The target was a TolA-like protein from Enterobacterales: MVKKTLMLAGFALAIMASTPSYAADEPKATAAGSCDSGSLNDRSERGEQVRAIEAAINARITEPQRWKGKQCRIQLKFARDGMLVQASTSDGDKAYCEALVFAAAKAKFPAFTHPEIFHACKNTRLDMRG

The starting design was an 82-residue minibinder: QEEEEEELLEELLEELRRRRKELYKEKEQFNKRFDRIEKELKNNKSAEVLKRMRQEYQAFQQFLSRVLNFEEEAEELEEAQQ

Backbone model:
Amino acid sequence: MVKKTLMLAGFALAIMASTPSYAADEPKATAAGSCDSGSLNDRSERGEQVRAIEAAINARITEPQRWKGKQCRIQLKFARDGMLVQASTSDGDKAYCEALVFAAAKAKFPAFTHPEIFHACKNTRLDMRG
Amino acid sequence: QEEEEEELLEELLEELRRRRKELYKEKEQFNKRFDRIEKELKNNKSAEVLKRMRQEYQAFQQFLSRVLNFEEEAEELEEAQQ
């Protein structure tokens, strides 16, 4: 344990390594266990998590009729307790995408109670529609 | 010696908990400012209010970068105790 304390101080490198270019990280293989809009109809605990995340964002959208017919692809990253640690958009209506990031900032997301759900959903991708 | 090292690790983990709390307090401040800007937009869609909204969005993205870096550091420390 303690022999790693110096490595943690030297692991300020992990901070430097974790701030590489904001050029998009390559998408991970999304075979089984990914949390994305394809999971919205999934009856599993993973599907429940994705629906809860989407619902949390939608609950913070003001004037939802304004966004009818709009689309936005949003990428989210979470800590284990559900705290939002990253939010970005990659495609869609610019105003709707901004509204979604503001909504995500205000949202209260469910904590992850199971490690496998956290690992699958800590990076969640949603195709949001007004 | 080992007890001193375990006490140091517990101190570092306690400090991580304190820093996490401070990040949540900061997030609450962003939420309050977002609520204020939304109220202003309902009342007045001026260029001035839109400019402040974009400034808050930029500040929030910078805050998220700090949260991400913190969570990566915390994960490494929590794994090191194994």

The site combined a strand of the target, carrying Val85, Gln86 and Ala87 and preceded by Met83 and Leu84, with a helix carrying Val101, Phe102 and Ala105. Around this largely nonpolar surface lay the target's charged Lys77, Arg80, Asp81 and Lys106. The binder met the site with two helices. All structures and effects on binding described here were computed, not measured.

## Design 1: L23K/L64Y

In the starting design, the binder's Leu23 on helix 1 only grazed target Met83, while Leu64 on helix 2 lay against the target from Leu84 to Ala87. With L23K/L64Y introduced, binding was predicted to weaken. The variant could not be placed reliably on the target. Tyrosine may have been too bulky for the leucine's place, although the new lysine could also have contributed.

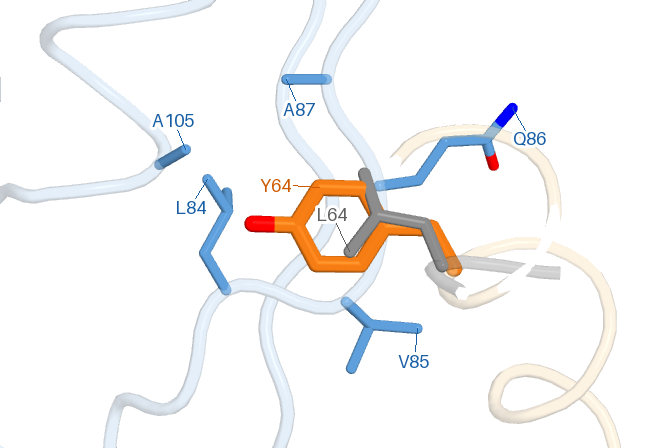
L64Y, with the old side chain in gray, the new one in orange, and target Leu84, Val85, Gln86, Ala87 and Ala105 in blue. In every panel, a dashed line is a polar contact in that particular model; the text goes by what most predictions agree on, which may be fewer bonds.

## Design 2: L64A/A80L

This pair shortened the same Leu64 and enlarged the binder's Ala80, which touched target Lys4. Predicted binding went down, and no dependable model of the complex emerged. With both a larger and a smaller replacement appearing in poorer designs, leucine plausibly fitted the target strand well, though neither was tested alone.

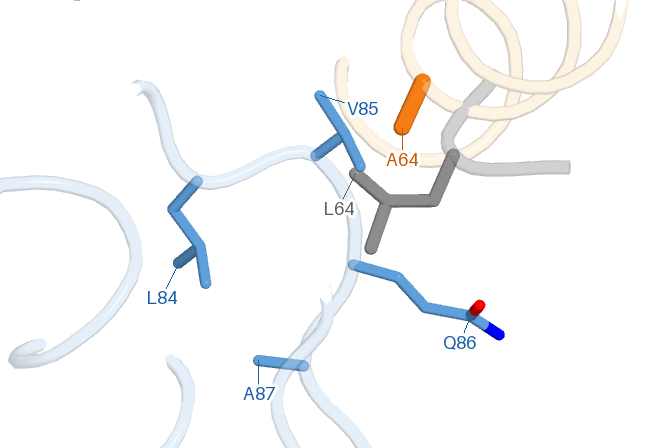
L64A beside target Leu84, Val85, Gln86 and Ala87.

## Design 3: E72D/Q82A

The binder's Glu72 on helix 2 brushed target Lys77, and its terminal Gln82 had no lasting contact. Against the working design, E72D/Q82A was predicted to leave binding about the same, and it was not kept. Asp72 also just reached Lys77, and Ala82 stayed free. Keeping the charge at a marginal contact probably changed little.

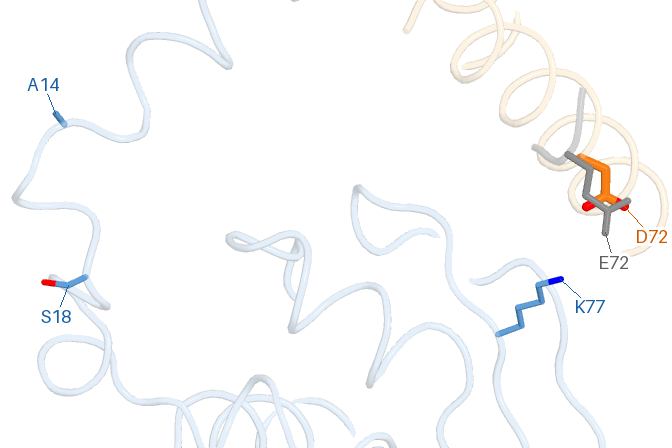
E72D with target Ala14, Ser18 and Lys77.

## Design 4: E5P/E38S

On binder helix 1, Glu5 had no regular partner, whereas Glu38 formed a salt bridge with target Lys106. The computed change in binding for E5P/E38S was a decrease. The variant's position on the target was uncertain. Serine cannot supply the charge for that bridge, and proline tends to disrupt a helix, so either mutation could have been responsible.

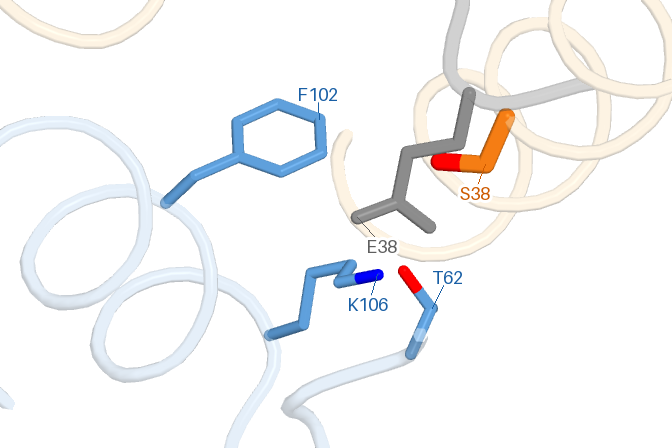
E38S near target Thr62, Phe102 and Lys106.

## Design 5: L23F/L68E

The binder's Leu23 lay at the edge of target Met83, and Leu68 on helix 2 rested against target Lys77. For L23F/L68E, the prediction was that binding held, so the starting sequence remained the working design.

Phe23 made no more of Met83 than leucine had. Glu68 lay against target Lys77 and Val85, and both it and the binder's Glu72 formed salt bridges with that lysine. These added contacts did not explain the flat result.

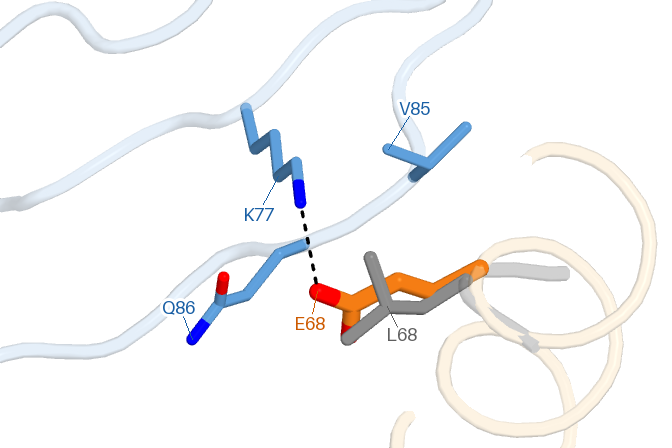
L68E with target Lys77, Val85 and Gln86.

## Design 6: D35E/V67A

Asp35 on binder helix 1 paired with target Lys106, and Val67 on helix 2 touched target Met83 and Val85. Once D35E/V67A was introduced, binding was expected to improve, and this became the working design.

Glu35 had no persistent contact, and Ala67 kept only Val85, but the binder shifted and its Glu72 gained a salt bridge with target Lys77. A smaller side chain at 67 may have let helix 2 settle more favorably, although its effect was not separated from that of D35E.

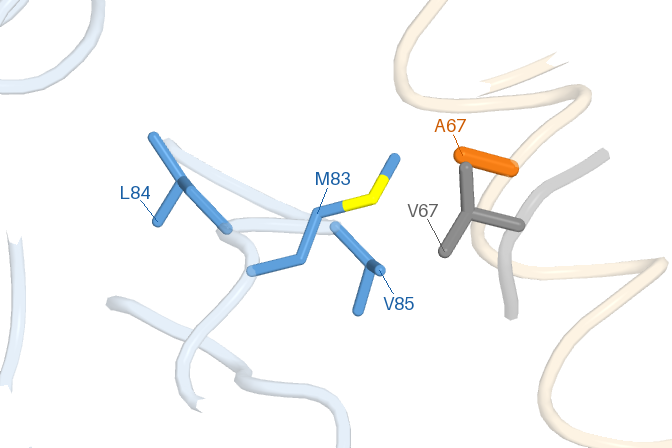
V67A beside target Met83, Leu84 and Val85.

## Design 7: E71L/E72R

On binder helix 2, Glu71 rested on target Ala79, and Glu72 now paired with target Lys77. Modelled binding went down with E71L/E72R. No trustworthy arrangement of the complex was found. Arginine would have put a positive charge beside the lysine, and losing two acids probably suited this basic edge of the site poorly.

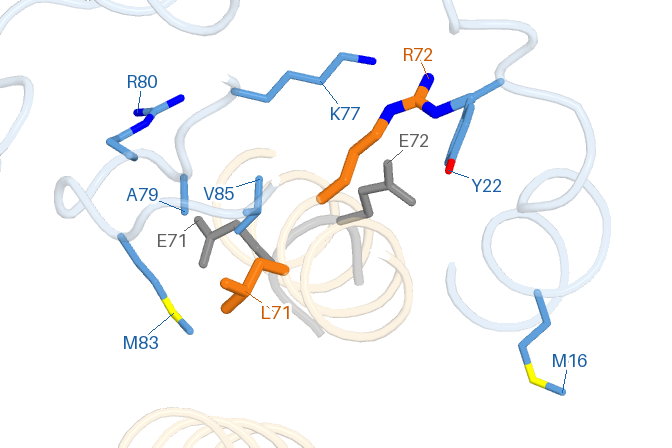
E71L and E72R with target residues including Lys77, Ala79, Arg80, Met83 and Val85.

## Design 8: A67V/L68I

The binder's Ala67 touched target Val85, and Leu68 touched both Val85 and Lys77. Compared with the working design, A67V/L68I was predicted to make a far poorer binder. Its contacts could not be assigned with confidence. Valine and isoleucine branch close to the backbone, and two such neighbors may have crowded the target strand or strained the helix. The result was consistent with a preference for alanine at 67, without isolating it.

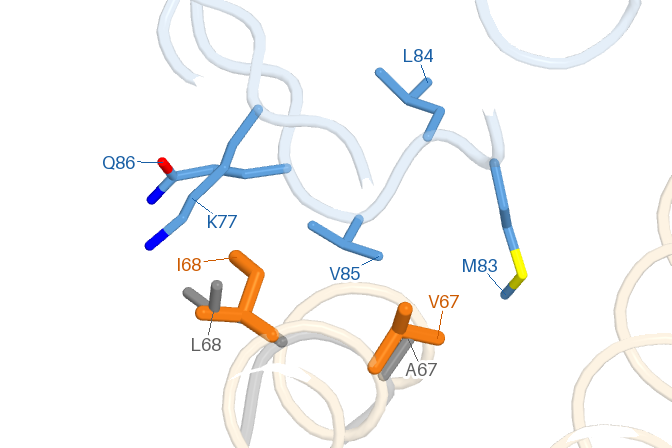
A67V and L68I, laid onto the earlier design's pose, with target Lys77, Met83, Leu84, Val85 and Gln86.

## Design 9: E71I/E73R

These mutations replaced the binder's Glu71, which lay against target Ala79, and Glu73, which had no stable contact. The predicted effect of E71I/E73R was a large decrease in binding, with no clear placement on the target. As in design 7, a nonpolar residue at 71 came with a nearby charge reversal, so the loss may have reflected Glu71 itself or a less negative helix 2.

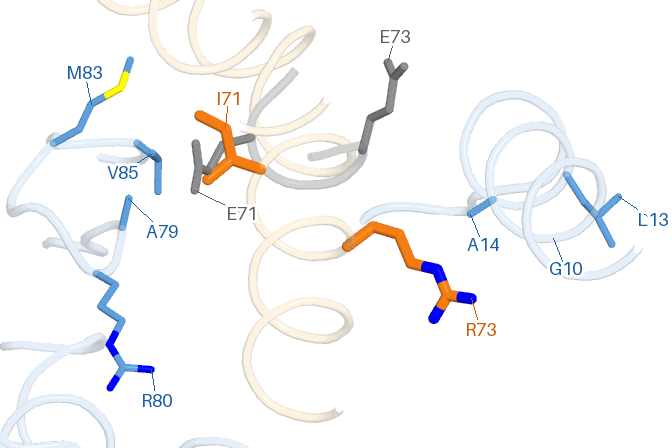
E71I and E73R with target residues including Ala79, Arg80, Met83 and Val85.

## Design 10: N31M/E76K

Asn31 on binder helix 1 lightly touched target Ala105 and Lys106, while Glu76 on helix 2 had no consistent partner. Under N31M/E76K, computed binding worsened. The complex was too uncertain to show why. Crowding by methionine and another charge reversal on helix 2 were both possible causes.

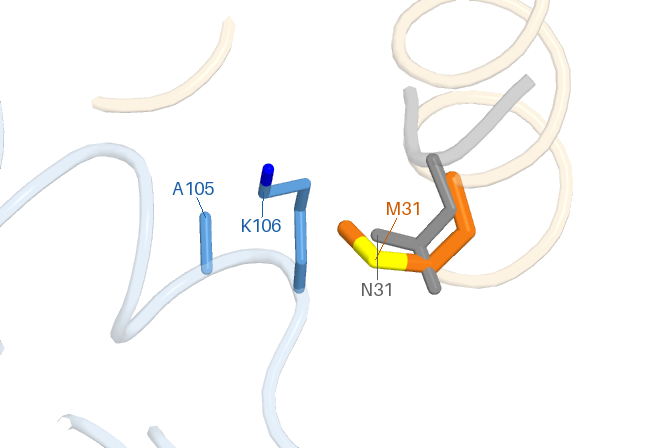
N31M beside target Ala105 and Lys106.

## Design 11: F34L/Y57M

Two binder aromatics faced the target helix: Phe34 on helix 1 touched Phe102, Ala105 and Lys106, and Tyr57 on helix 2 touched Val101 and Phe102. With F34L/Y57M in place, binding was predicted to improve greatly, and both mutations were carried forward.

Leu34 and Met57 kept the same partners, while the binder moved and its Glu38 came to rest on target Phe102. Slimmer, more flexible nonpolar side chains probably fitted around that ring better than two aromatics had. The share due to each mutation remained unknown.

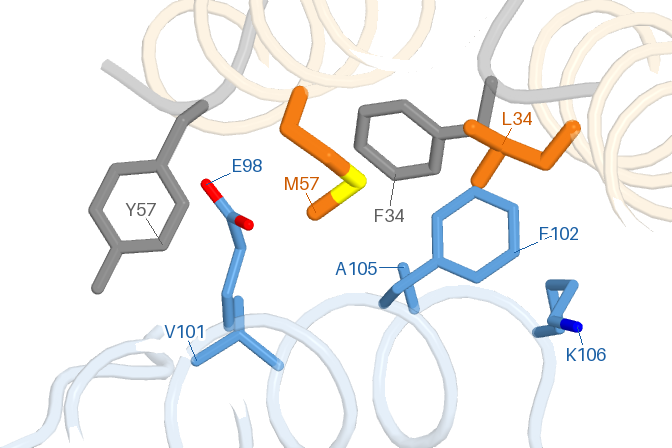
F34L and Y57M with target Glu98, Val101, Phe102, Ala105 and Lys106.

## Design 12: K27R/F60Y

Lys27 on binder helix 1 donated a hydrogen bond to the backbone of target Ala105, and Phe60 on helix 2 lay against the same alanine. Predicted binding fell sharply with K27R/F60Y.

Arg27 touched target Met83 but lacked the hydrogen bond, and Tyr60 stayed on Ala105. The binder's Phe63 and Leu64 lost contact with target Met83 and Leu84, respectively. An added hydroxyl in this nonpolar region may have disturbed the packing, perhaps together with the bulkier arginine.

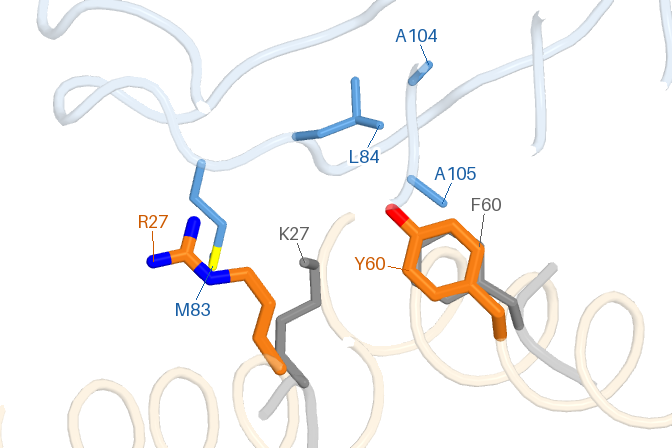
K27R and F60Y with target Met83, Leu84, Ala104 and Ala105.

## Design 13: Y24R/L68E

Tyr24 on binder helix 1 hydrogen-bonded to target Asp81 and touched Met83, while the binder's Leu68 rested on target Val85. Against the working design, Y24R/L68E was predicted to give a better binder, and it was adopted.

Arg24 formed a salt bridge with Asp81, and Glu68 formed one with target Lys77 while still touching Val85. The binder shifted, and its Phe63 left Met83. Matching charges at the rim probably helped. Since L68E had brought no gain in design 5, the benefit may have depended on Arg24 or on the mutations adopted in between.

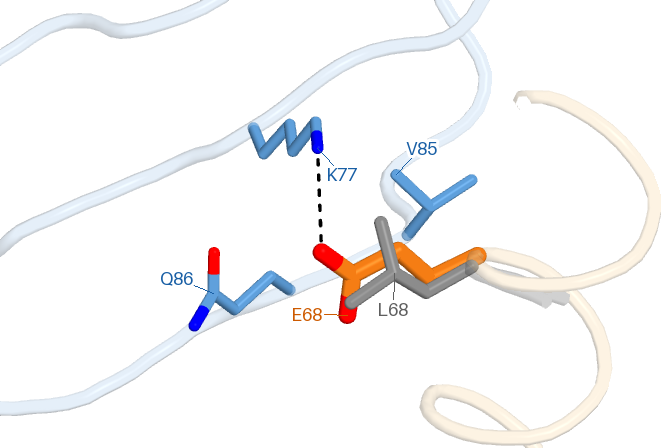
L68E, with the old binder laid onto the new pose, beside target Lys77, Val85 and Gln86.

## Design 14: R20H/K27R

On binder helix 1, Arg20 had no lasting contact, while Lys27 now touched target Met83 as well as bonding to the Ala105 backbone. The modelled change for R20H/K27R was a large decrease in binding.

Arg27 kept both contacts, and His20 gained a hydrogen bond to target Asp81. However, the binder moved and its Gln61 lost a hydrogen bond to the backbone of target Ala87. That loss may have mattered, though the contacts hardly accounted for so large a drop.

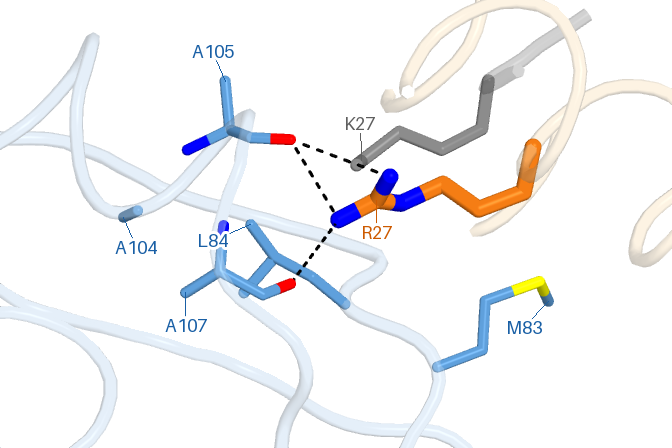
K27R with target Met83, Leu84, Ala104, Ala105 and Ala107.

## Design 15: K27R/E72D

The binder's Lys27, in contact with target Met83 and Ala105, was here changed along with Glu72, a partner of target Lys77. For K27R/E72D, predicted binding held, and the working design stayed as it was.

Both new residues preserved the old interactions, and a shift brought the binder's Met53 against target Glu98. Arginine at 27 thus appeared tolerable in some settings, so it could not simply be blamed for the earlier losses.

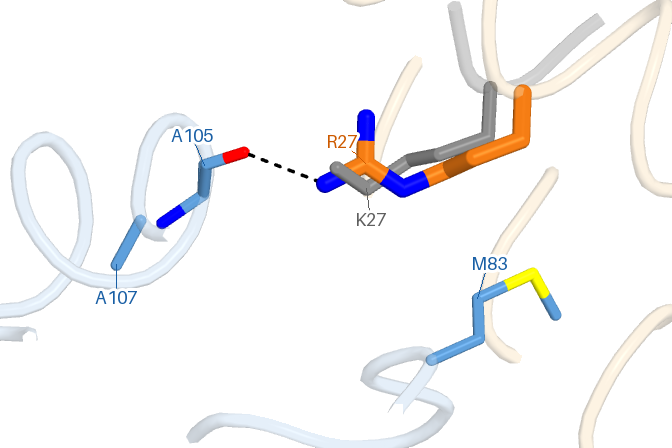
K27R beside target Met83, Ala105 and Ala107.

## Design 16: L34Q/E75V

The binder's Leu34 sat against target Phe102, Ala105 and Lys106. Its Glu75, on helix 2, touched target Phe118 and paired with Lys122. When L34Q/E75V was introduced, binding was expected to weaken.

Gln34 hydrogen-bonded to the Phe102 backbone but lost Ala105, and Val75 merely skimmed target Arg80. As the binder shifted, its Ile37 left Phe102, its Asn31 bonded to the Ala105 backbone and its Phe63 regained target Met83. The new contacts apparently did not repay the lost nonpolar packing and salt bridge.

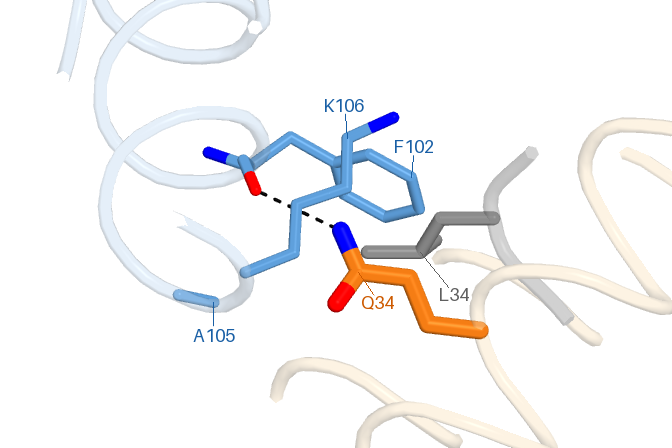
L34Q with target Phe102, Ala105 and Lys106.

## Design 17: E11A/E78R

Neither Glu11 on binder helix 1 nor Glu78 on helix 2 had a regular target partner in the working design. Relative to that design, E11A/E78R was predicted to yield a poorer binder.

Ala11 remained free, but Arg78 lay close to target Arg80. The binder shifted, and its Glu75 exchanged target Lys122 for Arg80. Repulsion between the arginines was a likely cause, suggesting that charge can matter even at a position with no previous contact.

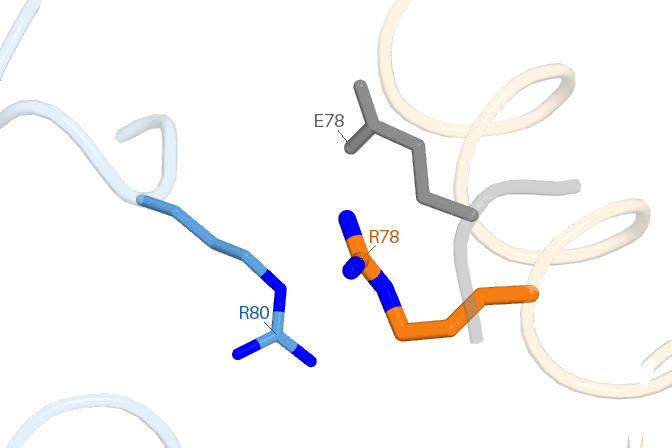
E78R near target Arg80.

## Design 18: K27R/E78R

This pair changed the binder's Lys27, which met target Met83 and Ala105, and the unpartnered Glu78. Computed binding went down steeply with K27R/E78R.

Arg78 again approached target Arg80, and Arg27 kept its backbone hydrogen bond but lost Met83. In the shifted complex, the binder's Ile37 left target Phe102 and its Glu75 lost target Lys122. The larger drop than in design 17 suggested that Arg27 compounded the charge clash, although the two designs also differed at position 11.

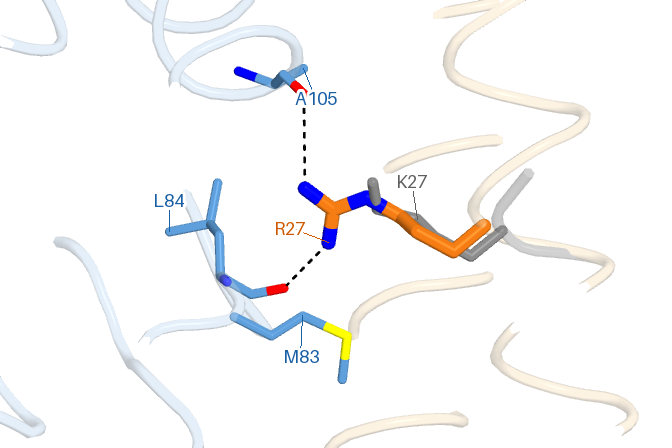
K27R, with the old binder laid onto the new pose, beside target Met83, Leu84 and Ala105.

## The resulting binder

The best design overall was design 13: QEEEEEELLEELLEELRRRRKELRKEKEQFNKRLERIEKELKNNKSAEVLKRMRQEMQAFQQFLSRAENFEEEAEELEEAQQ

It carried Y24R/F34L/D35E/Y57M/V67A/L68E and was predicted to bind far better than the starting design, with a confidently modelled interface.

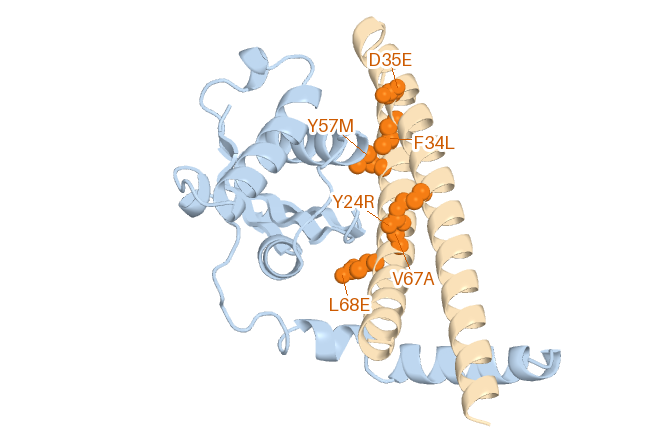
The whole final complex, with the target in pale blue, the binder in pale orange and side chains that differ from the start as orange spheres.

## What the predictions favored

At the center, the predictions favored nonpolar side chains of well-matched size. The binder's Leu34 and Met57, which together brought the largest gain, joined Ile37 and Met53 around target Phe102. Binder Phe60 covered target Ala105, Leu64 lay along target Leu84 to Gln86, and a small Ala67 faced target Val85. The binder's Lys27 and Gln61 added hydrogen bonds to the target backbone at Ala105 and Ala87.

At the rim, they favored complementary charge. Binder Arg24 paired with target Asp81, while binder Glu35 and Glu38 paired with target Arg60 and Lys106. The acidic end of helix 2 set Glu68 and Glu72 against target Lys77, Glu75 against target Lys122 and Glu79 against target Arg80. Aspartate was tolerated at 72.

Because mutations came in pairs, the warnings were less certain for any single position. The most consistent was against replacing acids with basic residues late in helix 2, especially at 78. Poorer predicted binders also carried tyrosine or alanine at 64, valine at 67 with isoleucine at 68, glutamine at 34, serine at 38, tyrosine at 60, or nonpolar residues at 71 or 75. At 27, lysine was the safer choice, since arginine never appeared in an improved design and accompanied several large losses.